# Reshaping a nanobody against a thioredoxin-like protein

The starting design was a nanobody modelled with all three CDR loops against a thioredoxin-like fold domain-containing protein from Actinomycetota. Both the structures and each mutation's effect on binding were computed, not measured. Numbering runs sequentially along each chain rather than following an antibody scheme.

Target: MSSYLLDKESEELLIAVIKNDCPTCQLLIPTLDNLGKAGKVTVVLQDEIDFPSEADWVIDDKELEVSWNLNLDSVPTLLHFKNGREIERTVGWSREEWRKITGDSTLGDDLPEFKPG

Starting nanobody: QVQLQESGGGLVQAGGSLRLSCAASGRIPGILTMGWFRQAPGKEREFVAAINLITGKTYDADSVKGRFAISRDNAKNTVYLQMNSLKPEDTAVYYCAADRNIYISTDPDDWDYWGQGTQVTVSS

Co-folded model of the target and the binder:
């Protein structure tokens, strides 16, 4: 009997990783908070960055253990998992890339087109 | 490649305790889940416990709930299985497993990396 479903809630999972000394990460905080409240993203905090929500979808990664396991090079990074496996990631903010990955065609209307990580 | 090395097995009397360790080594980043399976003679491998390395959430099989606890330490990709109140029916080879899937499966065929196993024998 297969039981992939021990902690699976959906076919898709998005993870965003951010830190405090990161202007692009700061720009994205309200967007990430809204996505998280909508159940669309898990947010991983690499340090003491001031994130507005405290919830089970906000992961404290001050020890950088999660970042190591995700093979992180830079922030912000948005990772896309399908059926538990990472299928793509994007570094920095790109309105086009983030809309593609999140499936939200209205995402970031108030943000610049690009901001590197 | 990832190499998993179990330790801590042995012979113990019923009611006793053991702590198994599993160290992952190698250069394959992306291990997101780790766990333990066991196999008694003549039986299939069965799920014992696992941990999600992203959230820290742990899962135990019903047969060991309350008696076994999986944990990790600050060393990356290292997990422990604390085994308390051991029973003769816990006698098995215990295998460490690791996977790049973020979701935990109780099906041993879904796990990519395996240790060589450590024998646990519980005498009555």
């Amino acid at each position: 009997m297969s039981s992939y479903l021990l902690d699976k809630e959906s076919e898709e999972l998005l993870i965003a990783v951010i830190k405090n000394d990161c202007p692009t990460c700061q720009l994205l905080i309200p967007t990430l908070d809204n996505l998280g409240k909508a159940g669309k993203v898990t947010v991983v905090l690499q340090d003491e960055i001031d994130f507005p929500s405290e919830a089970d979808w906000v992961i404290d990664d001050k020890e950088l253990e999660v970042s190591w396991n995700l093979n992180l090079d830079s922030v912000p990074t948005l990772l896309h998992f399908k059926n538990g496996r990472e299928i793509e990631r994007t570094v920095g903010w790109s309105r086009e890339e983030w809309r593609k990955i999140t499936g939200d065609s209205t995402l970031g209307d108030d943000l610049p087109e690009f901001k590197p990580g | 490649q990832v190499q998993l090395q179990e330790s801590g097995g042995g012979l113990v009397q019923a009611g006793g305790s053991l702590r198994l360790s599993c160290a992952a080594s190698g250069r394959i980043p992306g291990i997101l889940t780790m766990g333990w399976f066991r196999q008694a003679p003549g039986k299939e491998r069965e799920f014992v416990a696992a941990i999600n390395l992203i959230t820290g959430k742990t899962y135990d099989a019903d047969s060991v709930k309350g008696r076994f606890a999986i944990s990790r330490d600050n060393a990356k990709n290292t997990v422990y299985l604390q085994m308390n109140s051991l029973k003769p029916e816990d006698t098995a080879v215990y295998y460490c497993a690791a996977d790049r899937n973020i979701y935990i499966s109780t099906d041993p065929d879904d796990w990519d990396y395996w240790g060589q196993g450590t024998q646990v024998t519980v005498s009555s």

CDR1 lay against target Asn69 and Asn71, at the end of a helix. In CDR2, Ile54 rested on target Val66 and Leu70, and Tyr59 hydrogen bonded to target Asp7. CDR3 stretched from the target's N-terminal loop to its Asn83, Gly84 and Arg85, the last forming salt bridges with binder Asp99 and Asp112. Each round mutated the parent, the best design up to that point.

## Round 1: Pro29 to Gly, Gly56 to Arg, Asn101 to Leu

One mutation in each CDR left predicted binding about the same, and the parent stayed. Gly29 loosened proline's contact with target Asn71, while Arg56 reached target Ile59 and the Asp60 backbone. Leu101 traded a hydrogen bond to target Asn83 for packing against Arg85, which lost its salt bridge to binder Asp99. These changes may have offset one another.

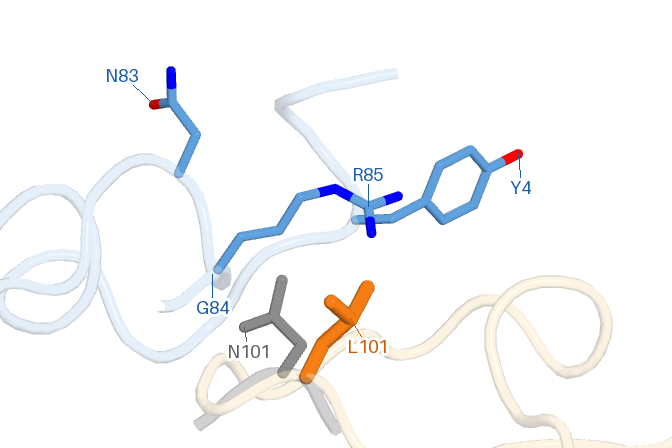
Asn101 to Leu beside target Asn83, Gly84 and Arg85, with the old side chain gray, the new one orange and target residues blue. Throughout, dashed lines are the polar contacts of just the one model drawn; the text counts only contacts that most of the models share.

## Round 2: Ile102 to Leu, Tyr103 to Leu

These two CDR3 leucines brought no clear predicted change and were not kept. Leu102 leaned on target Phe81 instead of Leu13, retaining the backbone hydrogen bond with Gly84. Leu103 still touched target Asn83 and Gly84 but lost tyrosine's hydrogen bond to Ser10.

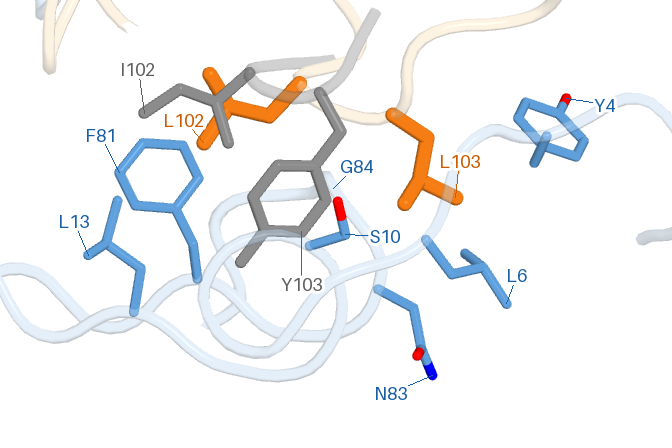
Ile102 to Leu and Tyr103 to Leu among target Ser10, Leu13, Phe81 and Gly84.

## Round 3: Pro29 to Gly, Asn101 to Leu

With Gly29 and Leu101, predicted binding again held level, so the parent remained. As in round 1, CDR1 eased off target Asn71 and Leu101 met target Arg85. The similar result without Arg56 suggests that arginine had added little in this background.

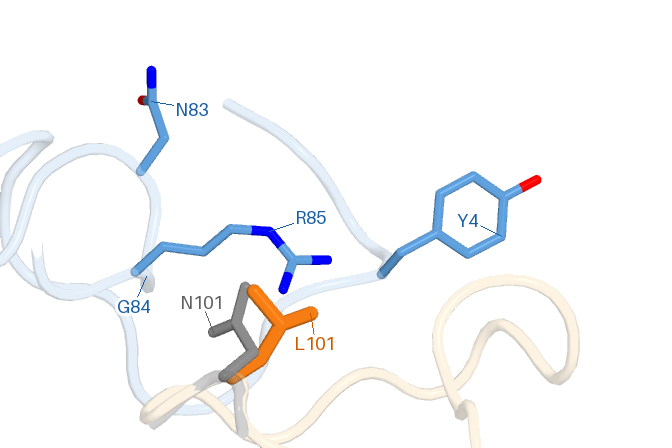
Asn101 to Leu near target Tyr4, Asn83, Gly84 and Arg85.

## Round 4: Ile28 to Thr, Asn101 to Leu, Tyr103 to Leu

This combination was a comparable predicted binder and was set aside. In CDR1, Thr28 only grazed target Trp68. In CDR3, Leu101 lay against target Gly84 and Arg85, and Leu103 against target Leu5 and Gly84. Exchanging their predecessors' hydrogen bonds for nonpolar contact apparently broke even.

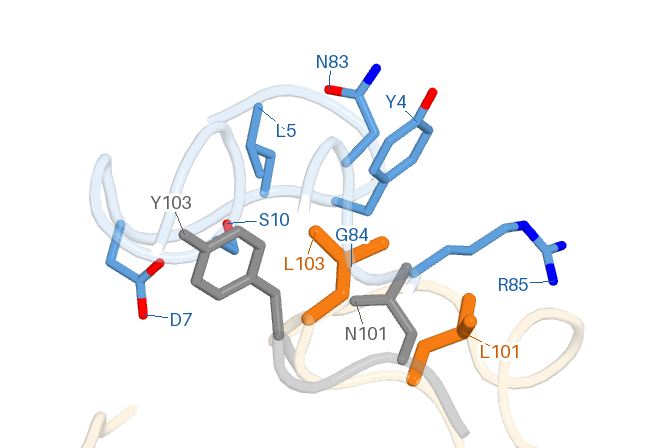
Asn101 to Leu and Tyr103 to Leu with target Leu5, Asn83, Gly84 and Arg85.

## Round 5: Pro29 to Gly, Ile102 to Leu, Tyr103 to Leu

Together these mutations gave a predicted gain and became the parent. Leu102 contacted target Phe81, and Leu103 settled among target Leu5, Ser10, Glu11, Asn83 and Gly84. Binder Lys57 gained a salt bridge with target Glu9.

Only Gly29 distinguished this design from round 2, yet rounds 1 and 3 had included it without benefit. Glycine's backbone freedom may have helped the nanobody seat itself only alongside these two leucines.

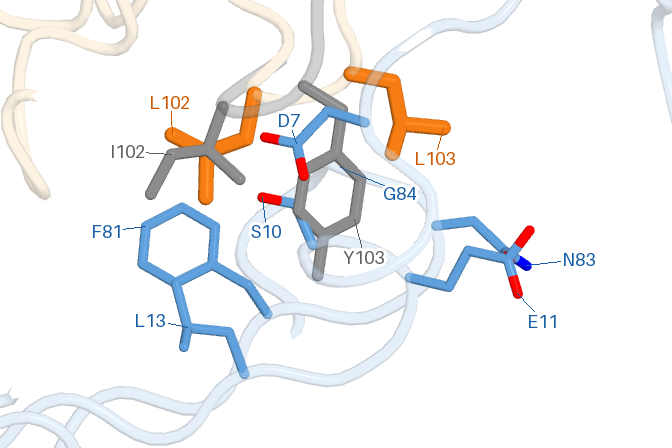
Ile102 to Leu and Tyr103 to Leu beside target Ser10, Glu11, Phe81 and Gly84.

## Round 6: Ile31 to Leu, Leu102 to Ala

The pair was predicted to weaken binding and was dropped. Ala102 kept the backbone bond with target Gly84, but its methyl group no longer reached Phe81. In CDR1, position 31 lost its backbone hydrogen bond to target Asn69. Either loss could have been responsible.

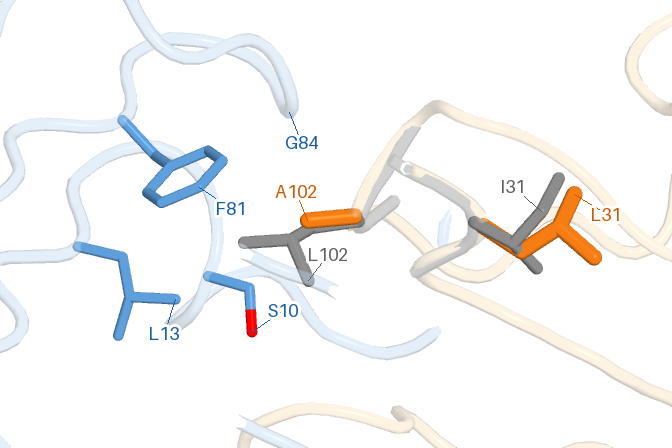
Leu102 to Ala and Ile31 to Leu, with target Ser10, Leu13, Phe81 and Gly84.

## Round 7: Gly29 to His, Tyr59 to Asn, Asp107 to Phe

A predicted loss followed these three mutations, leaving the parent in place. His29 touched target Asn71, and Phe107 in CDR3 met target Tyr4, as aspartate had. The shorter Asn59 gave up both packing and hydrogen bonding with target Asp7, a plausible cause that was not tested alone.

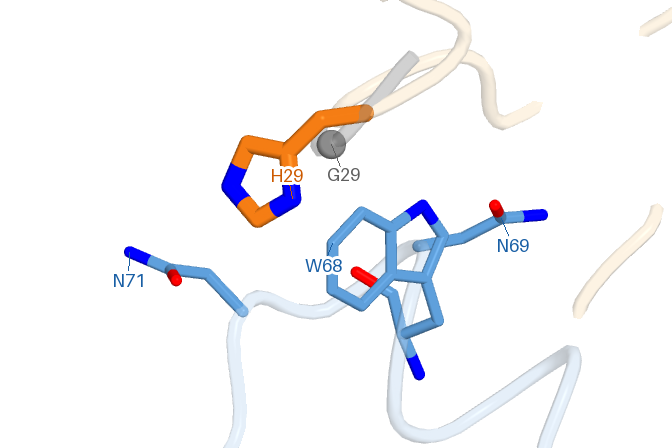
Gly29 to His next to target Trp68, Asn69 and Asn71.

## Round 8: Gly29 to Gln, Ile31 to Asp

This CDR1 variant was a poorer predicted binder and was discarded. Gln29 hydrogen bonded to target Asn71 and lay against Trp68, but binder Ile28 lost contact with that ring. Asp31 lacked the backbone bond to target Asn69. Replacing a hydrophobic side chain with a charged one may have unsettled the loop.

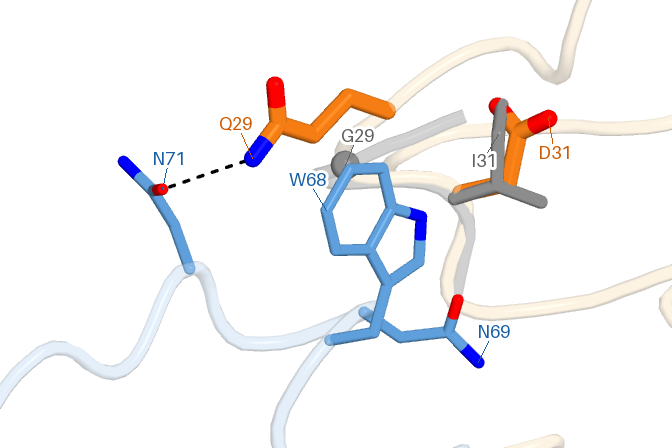
Gly29 to Gln and Ile31 to Asp near target Trp68, Asn69 and Asn71.

## Round 9: Gly30 to Ser, Leu103 to Gly

These substitutions produced a large predicted loss, and the parent stood. The complex could not be modelled reliably, so no new contacts explain the result. In the parent, Gly30 had made a backbone bond with target Asn69, and Leu103 had bridged two target segments. Serine may have strained CDR1, while glycine removed the bridging side chain.

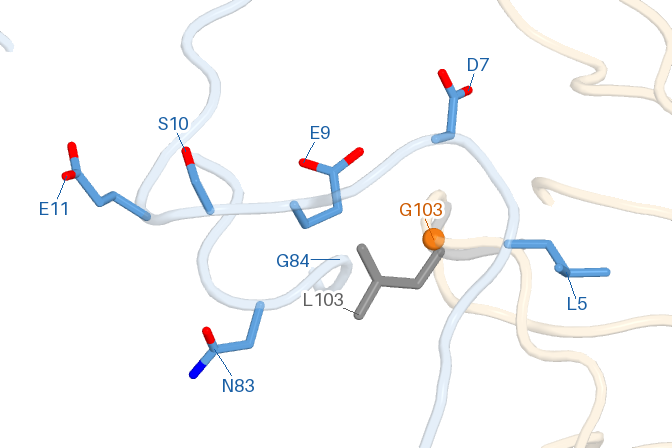
Leu103 to Gly, with target Leu5, Ser10, Glu11, Asn83 and Gly84.

## Round 10: Leu103 to Phe, Ile104 to Leu

Changing these CDR3 neighbours was predicted to weaken binding sharply, and neither was kept. Phe103 merely brushed target Leu6, Asn83 and Gly84, suggesting that a rigid ring fitted less well than leucine. Leu104 still touched target Leu6 but lost the backbone bond to it. CDR2 also lost its polar links to target Asp7 and Glu9.

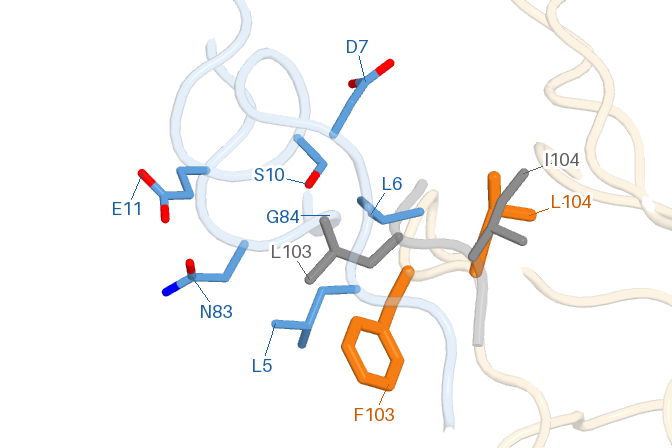
Leu103 to Phe and Ile104 to Leu among target Leu5, Leu6, Asn83 and Gly84.

## Round 11: Leu103 to Tyr, Thr106 to Gly

Restoring tyrosine alongside Gly106 made a far poorer predicted binder, which was rejected. Tyr103 retained target Leu5 and Asn83 but missed Ser10, Glu11 and Gly84. Gly106 kept its backbone bond with target Tyr4 but had no side chain to rest on Leu6, and it may have loosened CDR3.

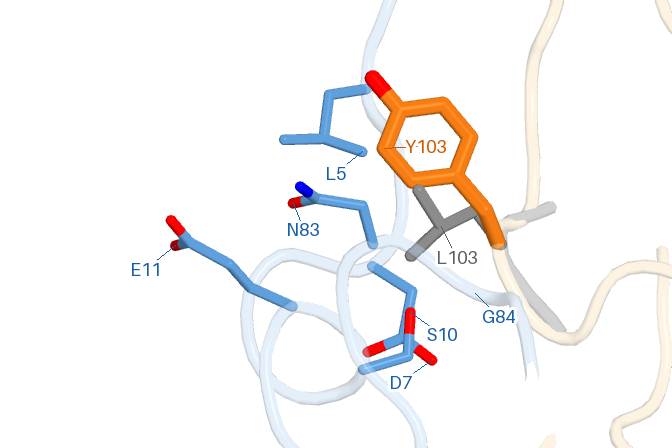
Leu103 to Tyr beside target Leu5, Ser10, Glu11 and Asn83.

## Round 12: Gly29 to Ile, Ser105 to Met

Two larger hydrophobic residues left predicted binding essentially unchanged, so the parent stayed. Ile29 lay against target Trp68 and Asn71, and Met105 in CDR3 spread across target Ser3, Tyr4 and Leu5. The added bulk was tolerated, but the extra contact brought no evident benefit.

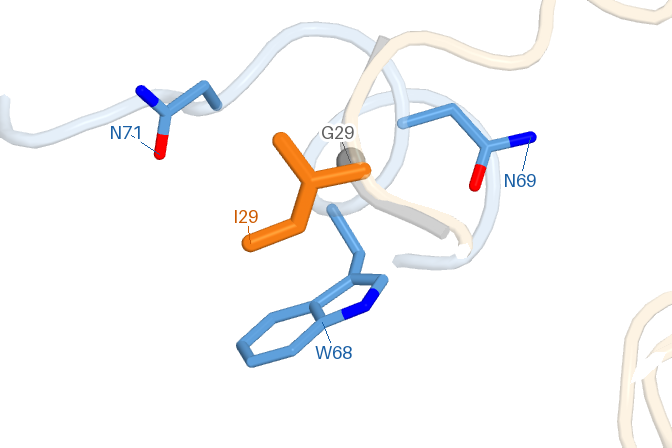
Gly29 to Ile alongside target Trp68, Asn69 and Asn71.

## Round 13: Leu103 to Tyr, Thr106 to Asp

Tyrosine paired with Asp106 gave a predicted loss and was not carried forward. Tyr103 hydrogen bonded to target Asn83 but left Leu5, Ser10 and Glu11. Asp106 kept the backbone bond and contacted target Tyr4 instead of Leu6. The loss was milder than in round 11, which differed only at 106, suggesting that aspartate suited this position better than glycine.

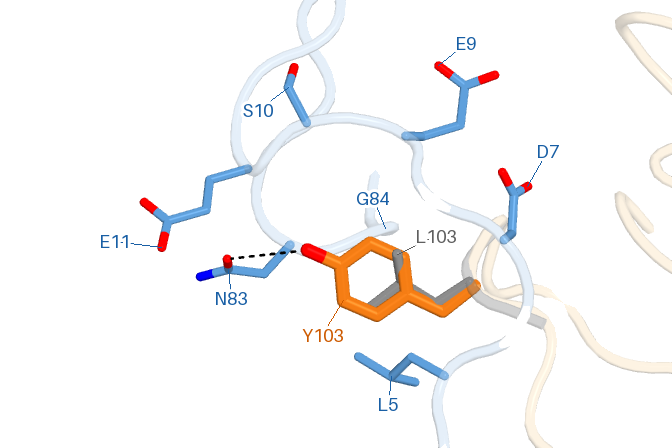
Leu103 to Tyr with target Glu9, Ser10, Asn83 and Gly84.

## Round 14: Ile28 to Thr, Asn101 to Leu

These mutations were predicted to strengthen binding, and both entered the parent. Thr28 replaced nonpolar contact with a hydrogen bond to target Trp68. Leu101 rested on target Arg85, perhaps using its aliphatic stem, and binder Leu32 regained contact with target Asn69. Neither mutation can take sole credit. Both had appeared in the neutral round 4, so their value probably depended on the background.

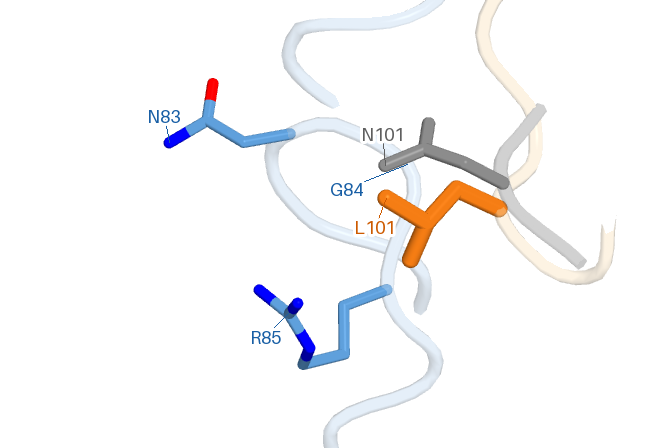
Asn101 to Leu next to target Asn83, Gly84 and Arg85.

## Round 15: Gly29 to Leu, Thr55 to Glu

The outcome of this pair was a large predicted loss, and the parent was retained. Leu29 touched target Trp68 and Asn71, much like the tolerated Ile29, which points suspicion toward Glu55 in CDR2. Although glutamate hydrogen bonded to target Thr42, it also pressed against hydrophobic Leu13, where shielding a charge from water could be costly.

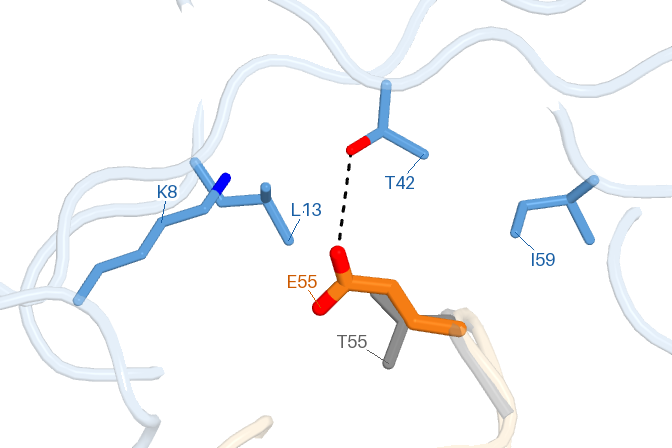
Thr55 to Glu among target Lys8, Leu13, Thr42 and Ile59.

## Round 16: Gly56 to Arg, Arg100 to Thr

This variant was a better predicted binder, and both mutations were kept. Where glycine had made no lasting contact, Arg56 extended along target Ile59 and hydrogen bonded to the Asp60 backbone. Position 100 had no stable contact before or after, although Arg100 had sat near the like-charged target Arg85 in the starting design. Arg56 offers the visible explanation, but it had added little in round 1, so Thr100 or the changed background may also have mattered.

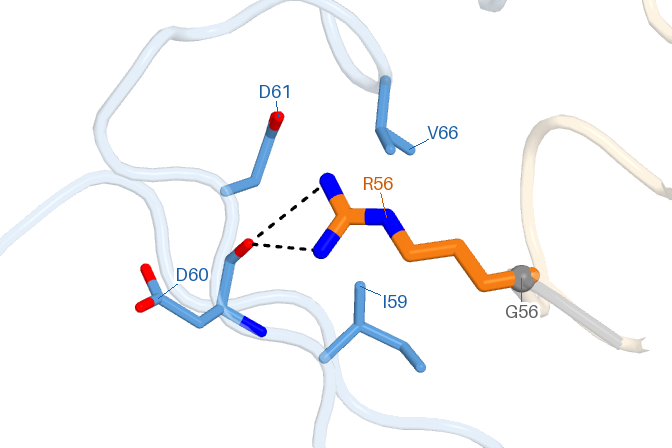
Gly56 to Arg beside target Ile59, Asp60, Asp61 and Val66.

## The final design and what this target favors

Round 16 yielded the best design, a far better predicted binder than the start, with a confidently modelled interface. It carried Ile28 to Thr, Pro29 to Gly, Gly56 to Arg, Arg100 to Thr, Asn101 to Leu, Ile102 to Leu and Tyr103 to Leu.

Final nanobody: QVQLQESGGGLVQAGGSLRLSCAASGRTGGILTMGWFRQAPGKEREFVAAINLITRKTYDADSVKGRFAISRDNAKNTVYLQMNSLKPEDTAVYYCAADTLLLISTDPDDWDYWGQGTQVTVSS

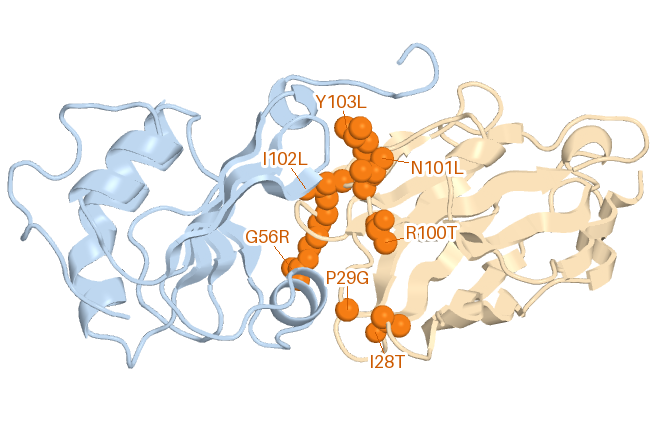
The final complex, with the target pale blue, the binder pale orange and side chains that differ from the start as orange spheres.

The predictions favored an aliphatic stretch in CDR3: Leu101 on target Arg85, Leu102 on target Phe81 and Gly84, and Leu103 between target Ser10 and Asn83. Binder Ile104 and Thr106 paired their backbones with the target's N-terminal loop. In CDR1, the favored design had a small hydrogen-bonding residue at 28 for target Trp68, glycines at 29 and 30, and Leu32 against target Phe81. In CDR2, it kept Ile54 on the hydrophobic patch around target Val66, with the long polar Arg56, Lys57 and Tyr59 reaching target Asp60, Glu9 and Asp7, respectively.

The predictions disfavored designs with glycine or an aromatic ring at binder position 103, a shortened side chain at 59 or 102, a replacement for Ile31 or Thr106, or glutamate at 55. Each came with other mutations, so these cautions remain inferences from combinations.